# Nanobody design against a Yersinia 3'-5' exonuclease

The target is a 3'-5' exonuclease from Yersinia, and the sequence used may cover just one domain of it. The site spans a helix, the loop leading into it and a nearby strand.

Target sequence: MNNLMIDIETLSQQQNAAIATIAAAFFDPTSGEVGAKFYARLDWEEDIKKGGHFSPNTIKWWLRQSSEARAEIVTDNNEHTCVALTDFYDFIIKHKPENFPLYVWAKSPSFDLAIIREAFVRYSISTAVVWKYWDERDVRTVEAIGKMLGILPRAKAKPTHHAMNDVHDQILAVSSVITRINSEFNLPPFGYEEETK

Starting nanobody (VHH): QVQLQESGGGLVQAGGSLRLSCAASGNTSNINIMGWYRQAPGKEREFVAGISGSDTYYADSVKGRFTISRDNAKNTVYLQMNSLKPEDTAVYYCAARDYETGDRYWGQGTQVTVSS

Predicted starting complex, target first:
């Protein structure tokens, strides 16, 4: 599998936001099959000390969430941020295809992937080794196409405050659109392809 | 389903050394991070050292004095504590994380006491 879905929860909307959770899963966009998964709860207080941003508006937003959602980001069951980010890097390297590009998906790359990239810089972890910016993929664009084509419902999904549930929902949305397009055009399965080189 | 067994705590004089061990057992297939935390009386539990793959991380208060290492064949992590200070007195907890679920596992803790 050469597609990775990522979702994060944060303490700010700025690019240097402190990260509260990271969820990721490898998947096949032509089937919706889910591969290897990663989930981490981060010590965002430590991340703030290292330069992560938090905002009062985001804190107020968290205070309005359910007790279950708050418990995922206010917990002794978290990990020191630099260790967790290195574990995330190692997870990607372990599971990505050796000879094929890695496509990285988020809703949106300009939020989730940008914030992770800034965090990797903050902790001296190079993102150039993991994925290229032109291999980033946007769930929102695929969802918009799916809604225009009547493949996806217009109804919003129930808000979730667990990043792994969001990863699952995003995989279902993307794979539903791609699978339907492949079927309508009688195309071979779209996804990971063996390199000819 | 992961169990952590610590050993090696005890009483030591300031300037002395101690080596902690933590053996992991059970379903360890998703355990990539292991590490050490400590809790002094009346204080919150704090990060001491962690290891992910071959990469190591240390709290500022222990850098240069403590060394974390791991024997992957034995699923065991070690904390070599040198130049111990009375401020290092705490219960030391081994910790592991399942990278798929995010679940944390803790040992029972081992007491380290550094006398002046």
């Amino acid at each position: 599998m050469n597609n990775l879905m990522i979702d994060i929860e944060t303490l700010s909307q700025q690019q240097n936001a402190a990260i509260a959770t990271i969820a990721a899963a490898f998947f096949d966009p032509t089937s919706g099959e889910v591969g290897a998964k990663f989930y981490a709860r981060l010590d965002w207080e430590e991340d703030i000390k290292k330069g992560g941003h938090f905002s009062p508006n985001t804190i107020k937003w968290w205070l309005r969430q359910s007790s279950e959602a708050r418990a995922e980001i206010v917990t002794d069951n978290n990990e020191h941020t630099c260790v967790a980010l290195t574990d995330f890097y190692d997870f990607i390297i372990k599971h990505k295809p050796e000879n094929f590009p890695l496509y990285v998906w988020a809703k949106s790359p300009s939020f989730d992937l940008a914030i992770i990239r800034e965090a990797f810089v903050r902790y001296s972890i190079s993102t150039a080794v993991v994925w290229k910016y032109w291999d980033e993929r946007d769930v929102r664009t695929v969802e918009a196409i799916g809604k225009m084509l009547g493949i996806l419902p217009r109804a919003k999904a129930k808000p979730t405050h667990h990043a792994m549930n969001d990863v699952h929902d995003q995989i279902l949305a993307v794979s539903s659109v791609i699978t339907r397009i492949n079927s309508e055009f009688n195309l071979p399965p779209f996804g990971y392809e063996e390199e000819t080189k | 389903q992961v169990q952590l067994q610590e050993s090696g705590g005890g009483l030591v004089q300031a300037g002395g050394s101690l080596r902690l061990s933590c053996a992991a057992s059970g379903n360890t297939s998703n355990i990539n991070i292991m590490g050490w935390y400590r809790q002094a009386p009346g204080k919150e539990r704090e990060f001491v050292a962690g290891i992910s793959g071959s990469d190591t991380y240390y709290a500022d208060s222990v850098k240069g004095r403590f060394t974390i290492s791991r024997d992957n064949a034995k699923n065991t992590v070690y904390l070599q504590m040198n130049s111990l200070k009375p401020e290092d007195t705490a219960v030391y907890y081994c910790a592991a994380r399942d990278y798929e679920t995010g679940d944390r596992y803790w040992g029972q803790g081992t007491q380290v006491t550094v006398s002046s």

Numbering is sequential along each chain and follows no antibody scheme. The target's helix contributed Cys82, Val83, Thr86, Asp87, Asp90, Phe91, Lys94 and His95. Its loop ran from Asp76 to His80, including the acidic Glu79, and its strand from Lys37 to Arg41.

All structures and outcomes here were computed, and none was measured. Each trial changed the binder and was compared with the working design, the best one up to that point.

## Trial 1: R97H

With R97H, the binder was predicted to bind far less strongly. Its Arg97, in CDR3, had formed a salt bridge with target Asp87, hydrogen-bonded to the backbone of target Tyr39 and rested against target Ala40. The histidine variant could not be placed reliably on the target. Histidine is shorter and mostly uncharged, so in this setting it may have failed to link the strand and the helix.

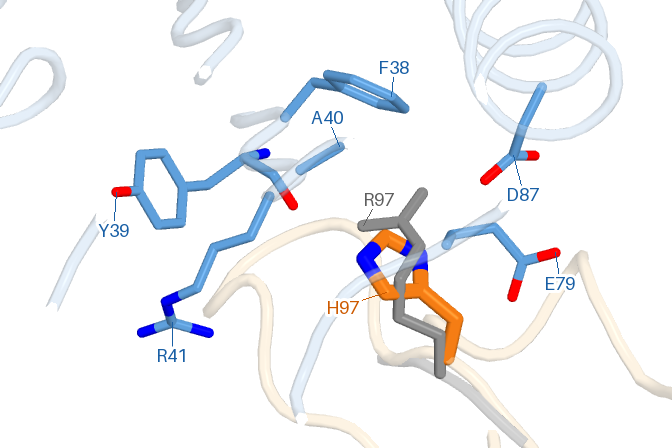
R97H near target Tyr39, Ala40, Glu79 and Asp87, with the old side chain in gray, the new one in orange and target residues in blue. Dashes in these pictures mark polar contacts in a single prediction; the description keeps to bonds found in a majority of the models.

## Trial 2: G50A/Y57S/R97L

G50A/Y57S/R97L greatly weakened predicted binding. In CDR2, Ala50 leaned on target Val83, which glycine had only grazed. Tyr57 had covered target Cys82, Val83 and Thr86 and hydrogen-bonded to the threonine, whereas Ser57 hardly reached Thr86. Leu97 lay against target Glu79 without the arginine's polar bonds. Uncovering the helix and losing the salt bridge were both plausible costs, but their effects could not be separated.

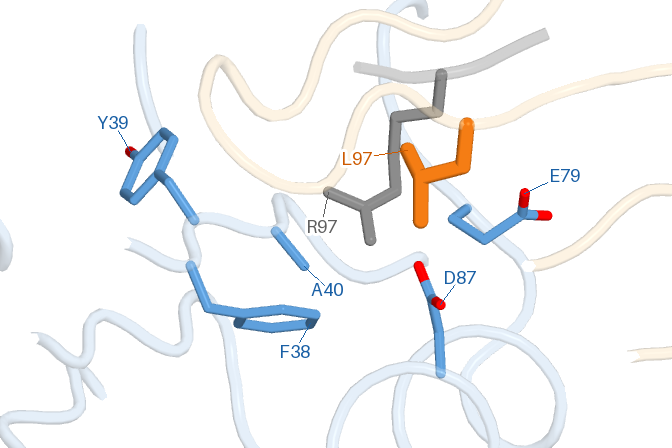
R97L with target Phe38, Tyr39, Ala40, Glu79 and Asp87.

## Trial 3: G53A/R97Y/Y99R

In the modelling, G53A/R97Y/Y99R appeared to compromise binding severely. The binder's Gly53, in CDR2, had only brushed target Asp90. Its Tyr99, in CDR3, had nestled against target Phe38 and Phe91 and paired its backbone with target Tyr39. Replacing Arg97 and Tyr99 together may have removed too much of the hold on the strand, though no trustworthy complex emerged to confirm this.

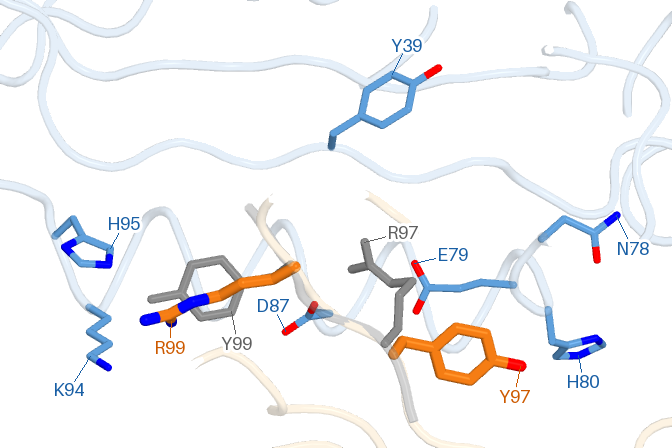
Y99R and R97Y with target Tyr39, Glu79, Asp87, Lys94 and His95.

## Trial 4: I33Y/Y99M/R104Y

When I33Y/Y99M/R104Y was introduced, the modelled complex was weaker. In CDR1, Ile33 had touched target Glu79, Val83 and Asp87, while Tyr33 met only Val83. Met99 preserved the tyrosine's contacts. In CDR3, Tyr104 stayed against target Asn77 and Asn78 but lacked the arginine's salt bridge to target Glu79, which paired with binder Arg97 instead. A bulky ring may have fitted poorly at position 33, although no change was tested alone.

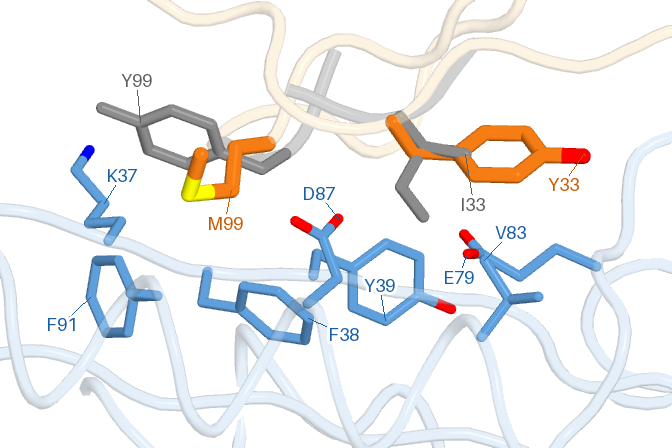
Y99M and I33Y with target Phe38, Tyr39, Val83, Asp87 and Phe91.

## Trial 5: R104M

Under R104M, predicted affinity moved upward. The binder's Arg104 had hydrogen-bonded to target Asn77 and Asn78 and formed a salt bridge with target Glu79. Met104 simply lay along these loop residues. Glu79 lost its hydrogen bond to the binder's framework Tyr37 and paired with binder Arg97.

That exchange had also occurred in trial 4, so it was no guarantee of a gain. A flexible, nonpolar side chain may have suited the loop by covering it without the cost of stripping water from a charge. R104M was carried forward.

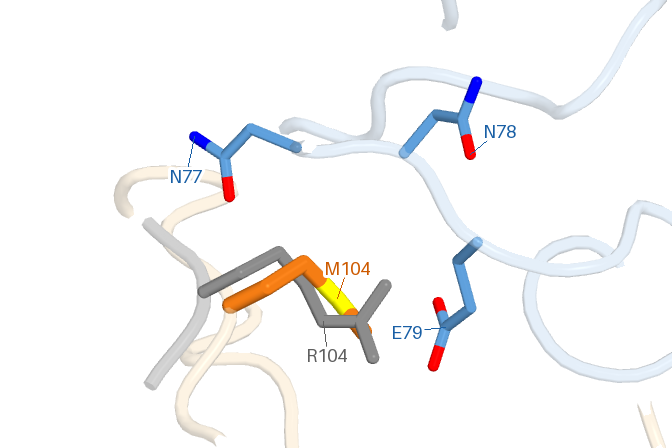
R104M with target Asn77, Asn78 and Glu79.

## Trial 6: N32Y/D103Q

With N32Y/D103Q, the binder was expected to bind less strongly. Its Asn32, in CDR1, had hydrogen-bonded to target Asp87, whereas Tyr32 rested against target Asp90 and Lys94. In CDR3, Asp103 had skimmed target Arg41, and Gln103 made no lasting contact. The backbone bond between binder Gly102 and target Tyr39 also disappeared. Either losing a compact donor beside the acidic helix or removing a negative charge near Arg41 could have been responsible.

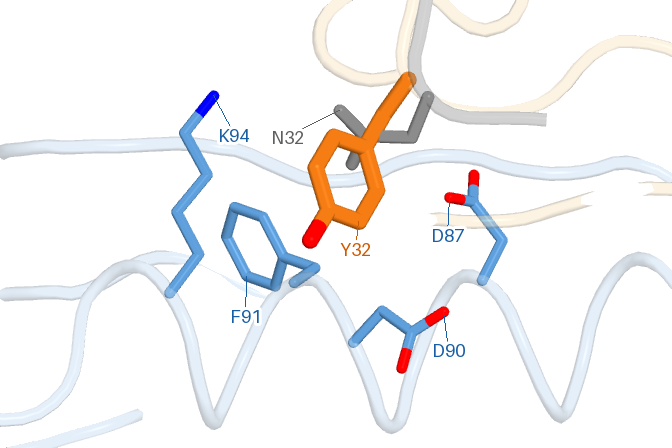
N32Y with target Asp87, Asp90, Phe91 and Lys94.

## Trial 7: I33S/T101V

I33S/T101V strengthened predicted binding. The binder's Ile33 had sat against target Val83 and Asp87. Ser33 stayed against Asp87 and added a hydrogen bond to target Glu79, while neighbouring Asn32 gained one to target Asp90. In CDR3, Val101 was as peripheral to target Tyr39 and Arg41 as the threonine had been.

A small hydroxyl between acidic residues offered the likelier explanation, but the serine was not isolated. Both changes joined the working design.

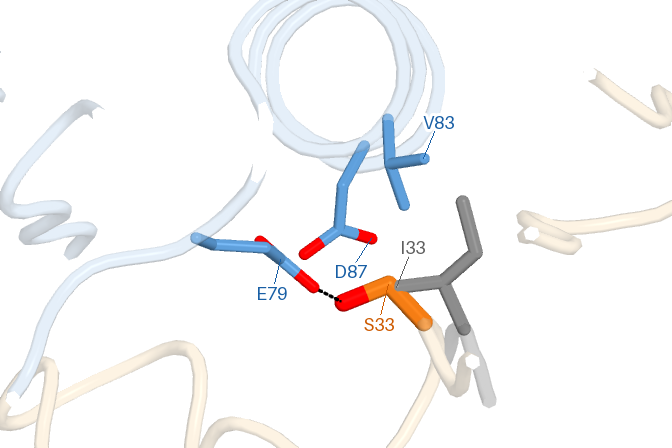
I33S with target Glu79, Val83 and Asp87.

## Trial 8: S33N

S33N appeared to compromise binding in the predictions. The binder's Asn33 kept the hydrogen bond to target Glu79 and the contact with target Asp87, and it also reached target Val83. However, binder Asn32 lost its bond to target Asp90, and binder Ser52 lost its bond to the Asp87 backbone. The larger side chain probably nudged its neighbours off the helix, suggesting that size mattered here as well as polarity.

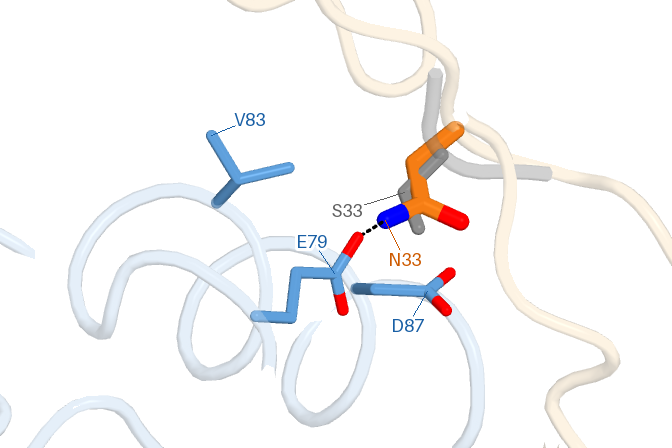
S33N with target Glu79, Val83 and Asp87.

## Trial 9: G50M/Y99R

When G50M/Y99R was introduced, the computed complex was weaker. The binder's Met50 pressed against target Val83. Its Arg99 kept the tyrosine's backbone pairing and contacts with target Phe38 and Phe91, and it gained a salt bridge to target Asp87. It also lost contact with target His95 and brought a positive charge close to target Lys94. Binder Asn32 again let go of target Asp90. Charge repulsion or crowding at position 50 may have outweighed the new salt bridge.

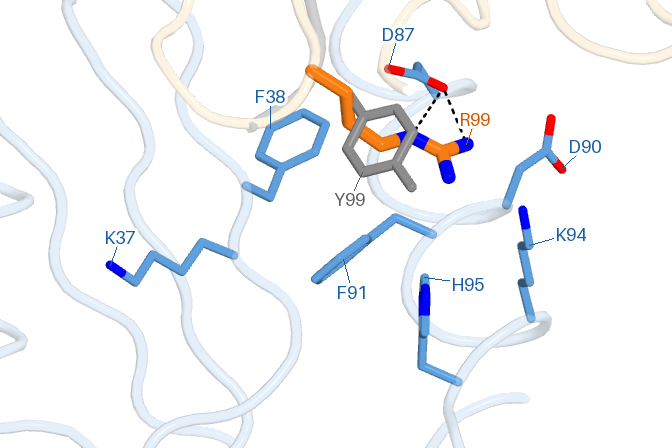
Y99R with target Phe38, Asp87, Phe91, Lys94 and His95.

## Trial 10: S52A/Y57F/R97H

Under S52A/Y57F/R97H, modelled affinity rose. In CDR2, Ala52 kept contact with target Thr86 but gave up the serine's hydrogen bonds to target Asp87 and Asp90. Phe57 still covered target Cys82, Val83 and Thr86, without the tyrosine's hydrogen bond. His97 replaced the arginine's salt bridges to target Glu79 and Asp87 with hydrogen bonds and retained the bond to the target's Tyr39 backbone. Binder Ser33 gained a bond to Asp87.

R97H alone had fared very poorly in trial 1, but its surroundings now included Ser33, Met104 and the altered CDR2. The histidine's effect may therefore have depended on its neighbours, or the CDR2 changes may have offset a cost. All three changes were carried forward.

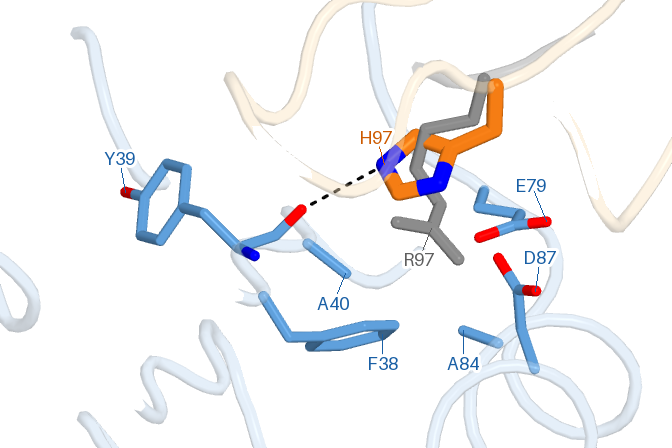
R97H with target Tyr39, Ala40, Glu79 and Asp87.

## Trial 11: N32H/G50R

With N32H/G50R, the binder was predicted to bind much less strongly. Its His32 kept the hydrogen bond to target Asp90 but lost the one to target Asp87. Arg50 touched target Val83 and formed a salt bridge with target Glu79. Meanwhile, binder Ala52 left target Thr86, and the bonds from binder Gly53 to Asp90 and from binder His97 to target Tyr39 broke. The larger residues may have pushed the binder out of position.

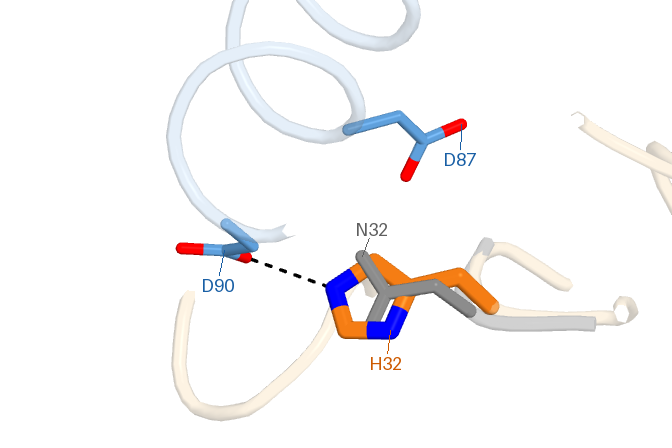
N32H with target Asp87 and Asp90.

## Trial 12: A52Y

A52Y sharply weakened predicted binding. The binder's Ala52 had touched only target Thr86, while Tyr52 spread onto target Asp87 and Asp90 as well. Binder Asn32 and Gly53 lost their hydrogen bonds to Asp90. The ring probably crowded a close approach to the helix that serine and alanine had both allowed.

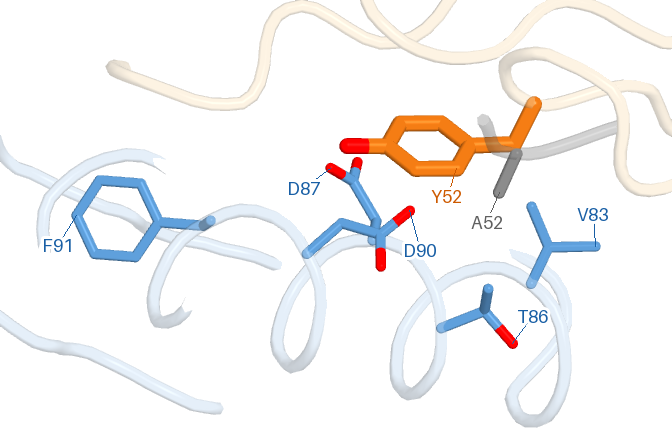
A52Y with target Thr86, Asp87 and Asp90.

## Trial 13: F57G/G102R

Computationally, F57G/G102R appeared to compromise binding heavily. The binder's Phe57 had covered target Cys82, Val83 and Thr86, and the backbone of its Gly102 had hydrogen-bonded to target Arg41. The variant had no dependable binding arrangement. Removing the ring or adding a bulky positive residue near Arg41 could each have caused this.

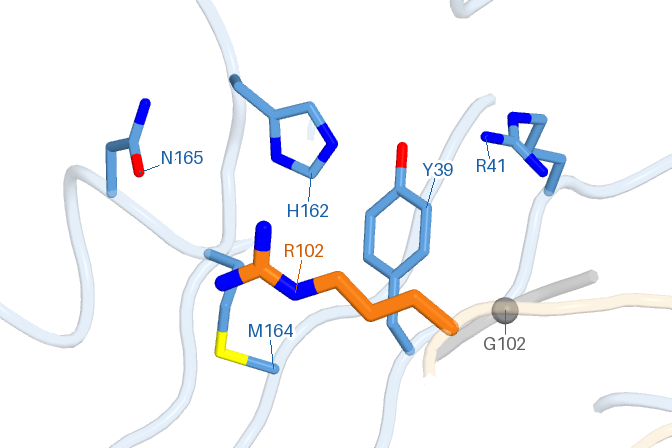
G102R with target Tyr39, Arg41, His162, Met164 and Asn165.

## Trial 14: D98F

When D98F was introduced, the predicted complex was far weaker. Both aspartate and phenylalanine at this CDR3 position scarcely met target Tyr39, so direct contacts did not explain the drop. Binder Asn32 and Gly53 lost their bonds to target Asp90, and binder His97 lost its bond to target Asp87. Asp98 may have supported the shape of the binder's own loops.

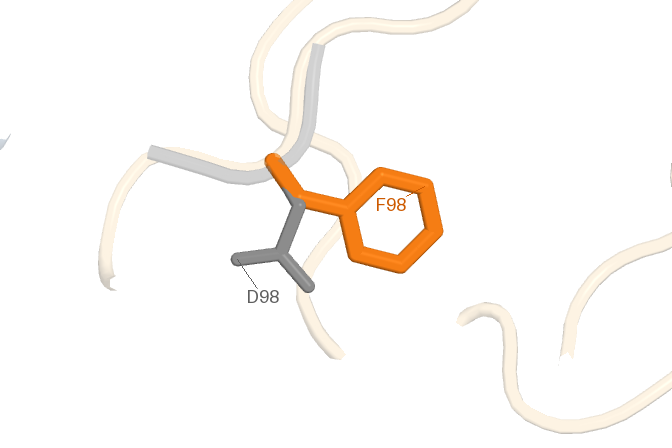
D98F, with no target residue close enough to be drawn.

## Trial 15: G53Y

Under G53Y, predicted affinity stayed about the same. The binder's Tyr53 kept the backbone hydrogen bond to target Asp90 and also leaned against that residue. Binder Ser54 gained bonds to Asp90, and binder Ser29 gained one to target Lys94. In return, binder Asn32 lost its bonds to target Asp87 and Asp90, and binder Asp55 left target Thr86. The gains and losses seemed to cancel, and the working design kept its glycine.

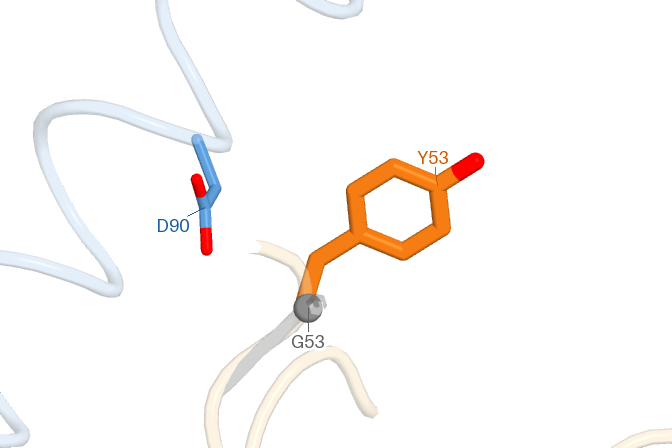
G53Y with target Asp90.

## The final design

The best design came from trial 10 and carried I33S/S52A/Y57F/R97H/T101V/R104M. Its predicted binding was far stronger than that of the starting nanobody, and its interface was modelled with confidence.

Final sequence: QVQLQESGGGLVQAGGSLRLSCAASGNTSNINSMGWYRQAPGKEREFVAGIAGSDTFYADSVKGRFTISRDNAKNTVYLQMNSLKPEDTAVYYCAAHDYEVGDMYWGQGTQVTVSS

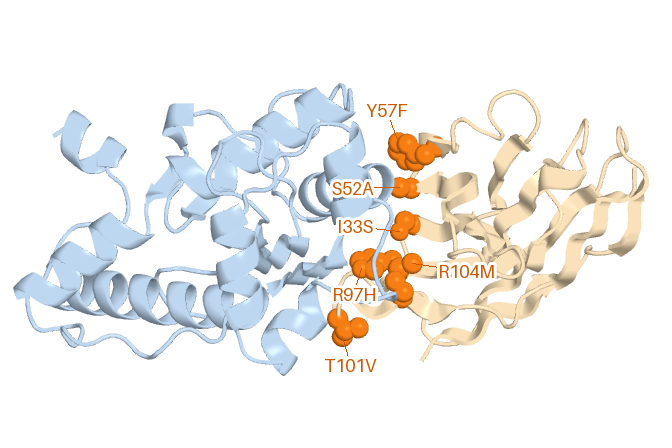
The whole final complex, with the target in pale blue, the binder in pale orange and side chains that differ from the start as orange spheres.

## What the target wants from a binder

The predictions favored compact hydrogen-bonding side chains against the target's acidic Glu79, Asp87 and Asp90. The binder supplied these through Asn32, Ser33 and His97, although the histidine succeeded only alongside other changes. Added salt bridges did not ensure stronger predicted binding.

Elsewhere, the favored designs covered the target with aromatic or nonpolar groups. Binder Phe57 lay over target Cys82, Val83 and Thr86, with framework Phe47 against target His80 and Val83. Binder Tyr99 met target Phe38, Phe91 and His95, and flexible Met104 lined the target's loop. Along the target's strand, binder Tyr99 and Gly102 made backbone hydrogen bonds, and binder Asp103 paired with Arg41.

The clearest changes to avoid, each tested alone, were enlarging binder position 33 to asparagine, placing tyrosine at 52 and replacing Asp98 with phenylalanine. Larger residues at 32 or 50, loss of the ring at 57 or 99, and arginine at 102 were also disfavored, but were seen only in combinations. Position 53 tolerated a tyrosine, with no predicted benefit.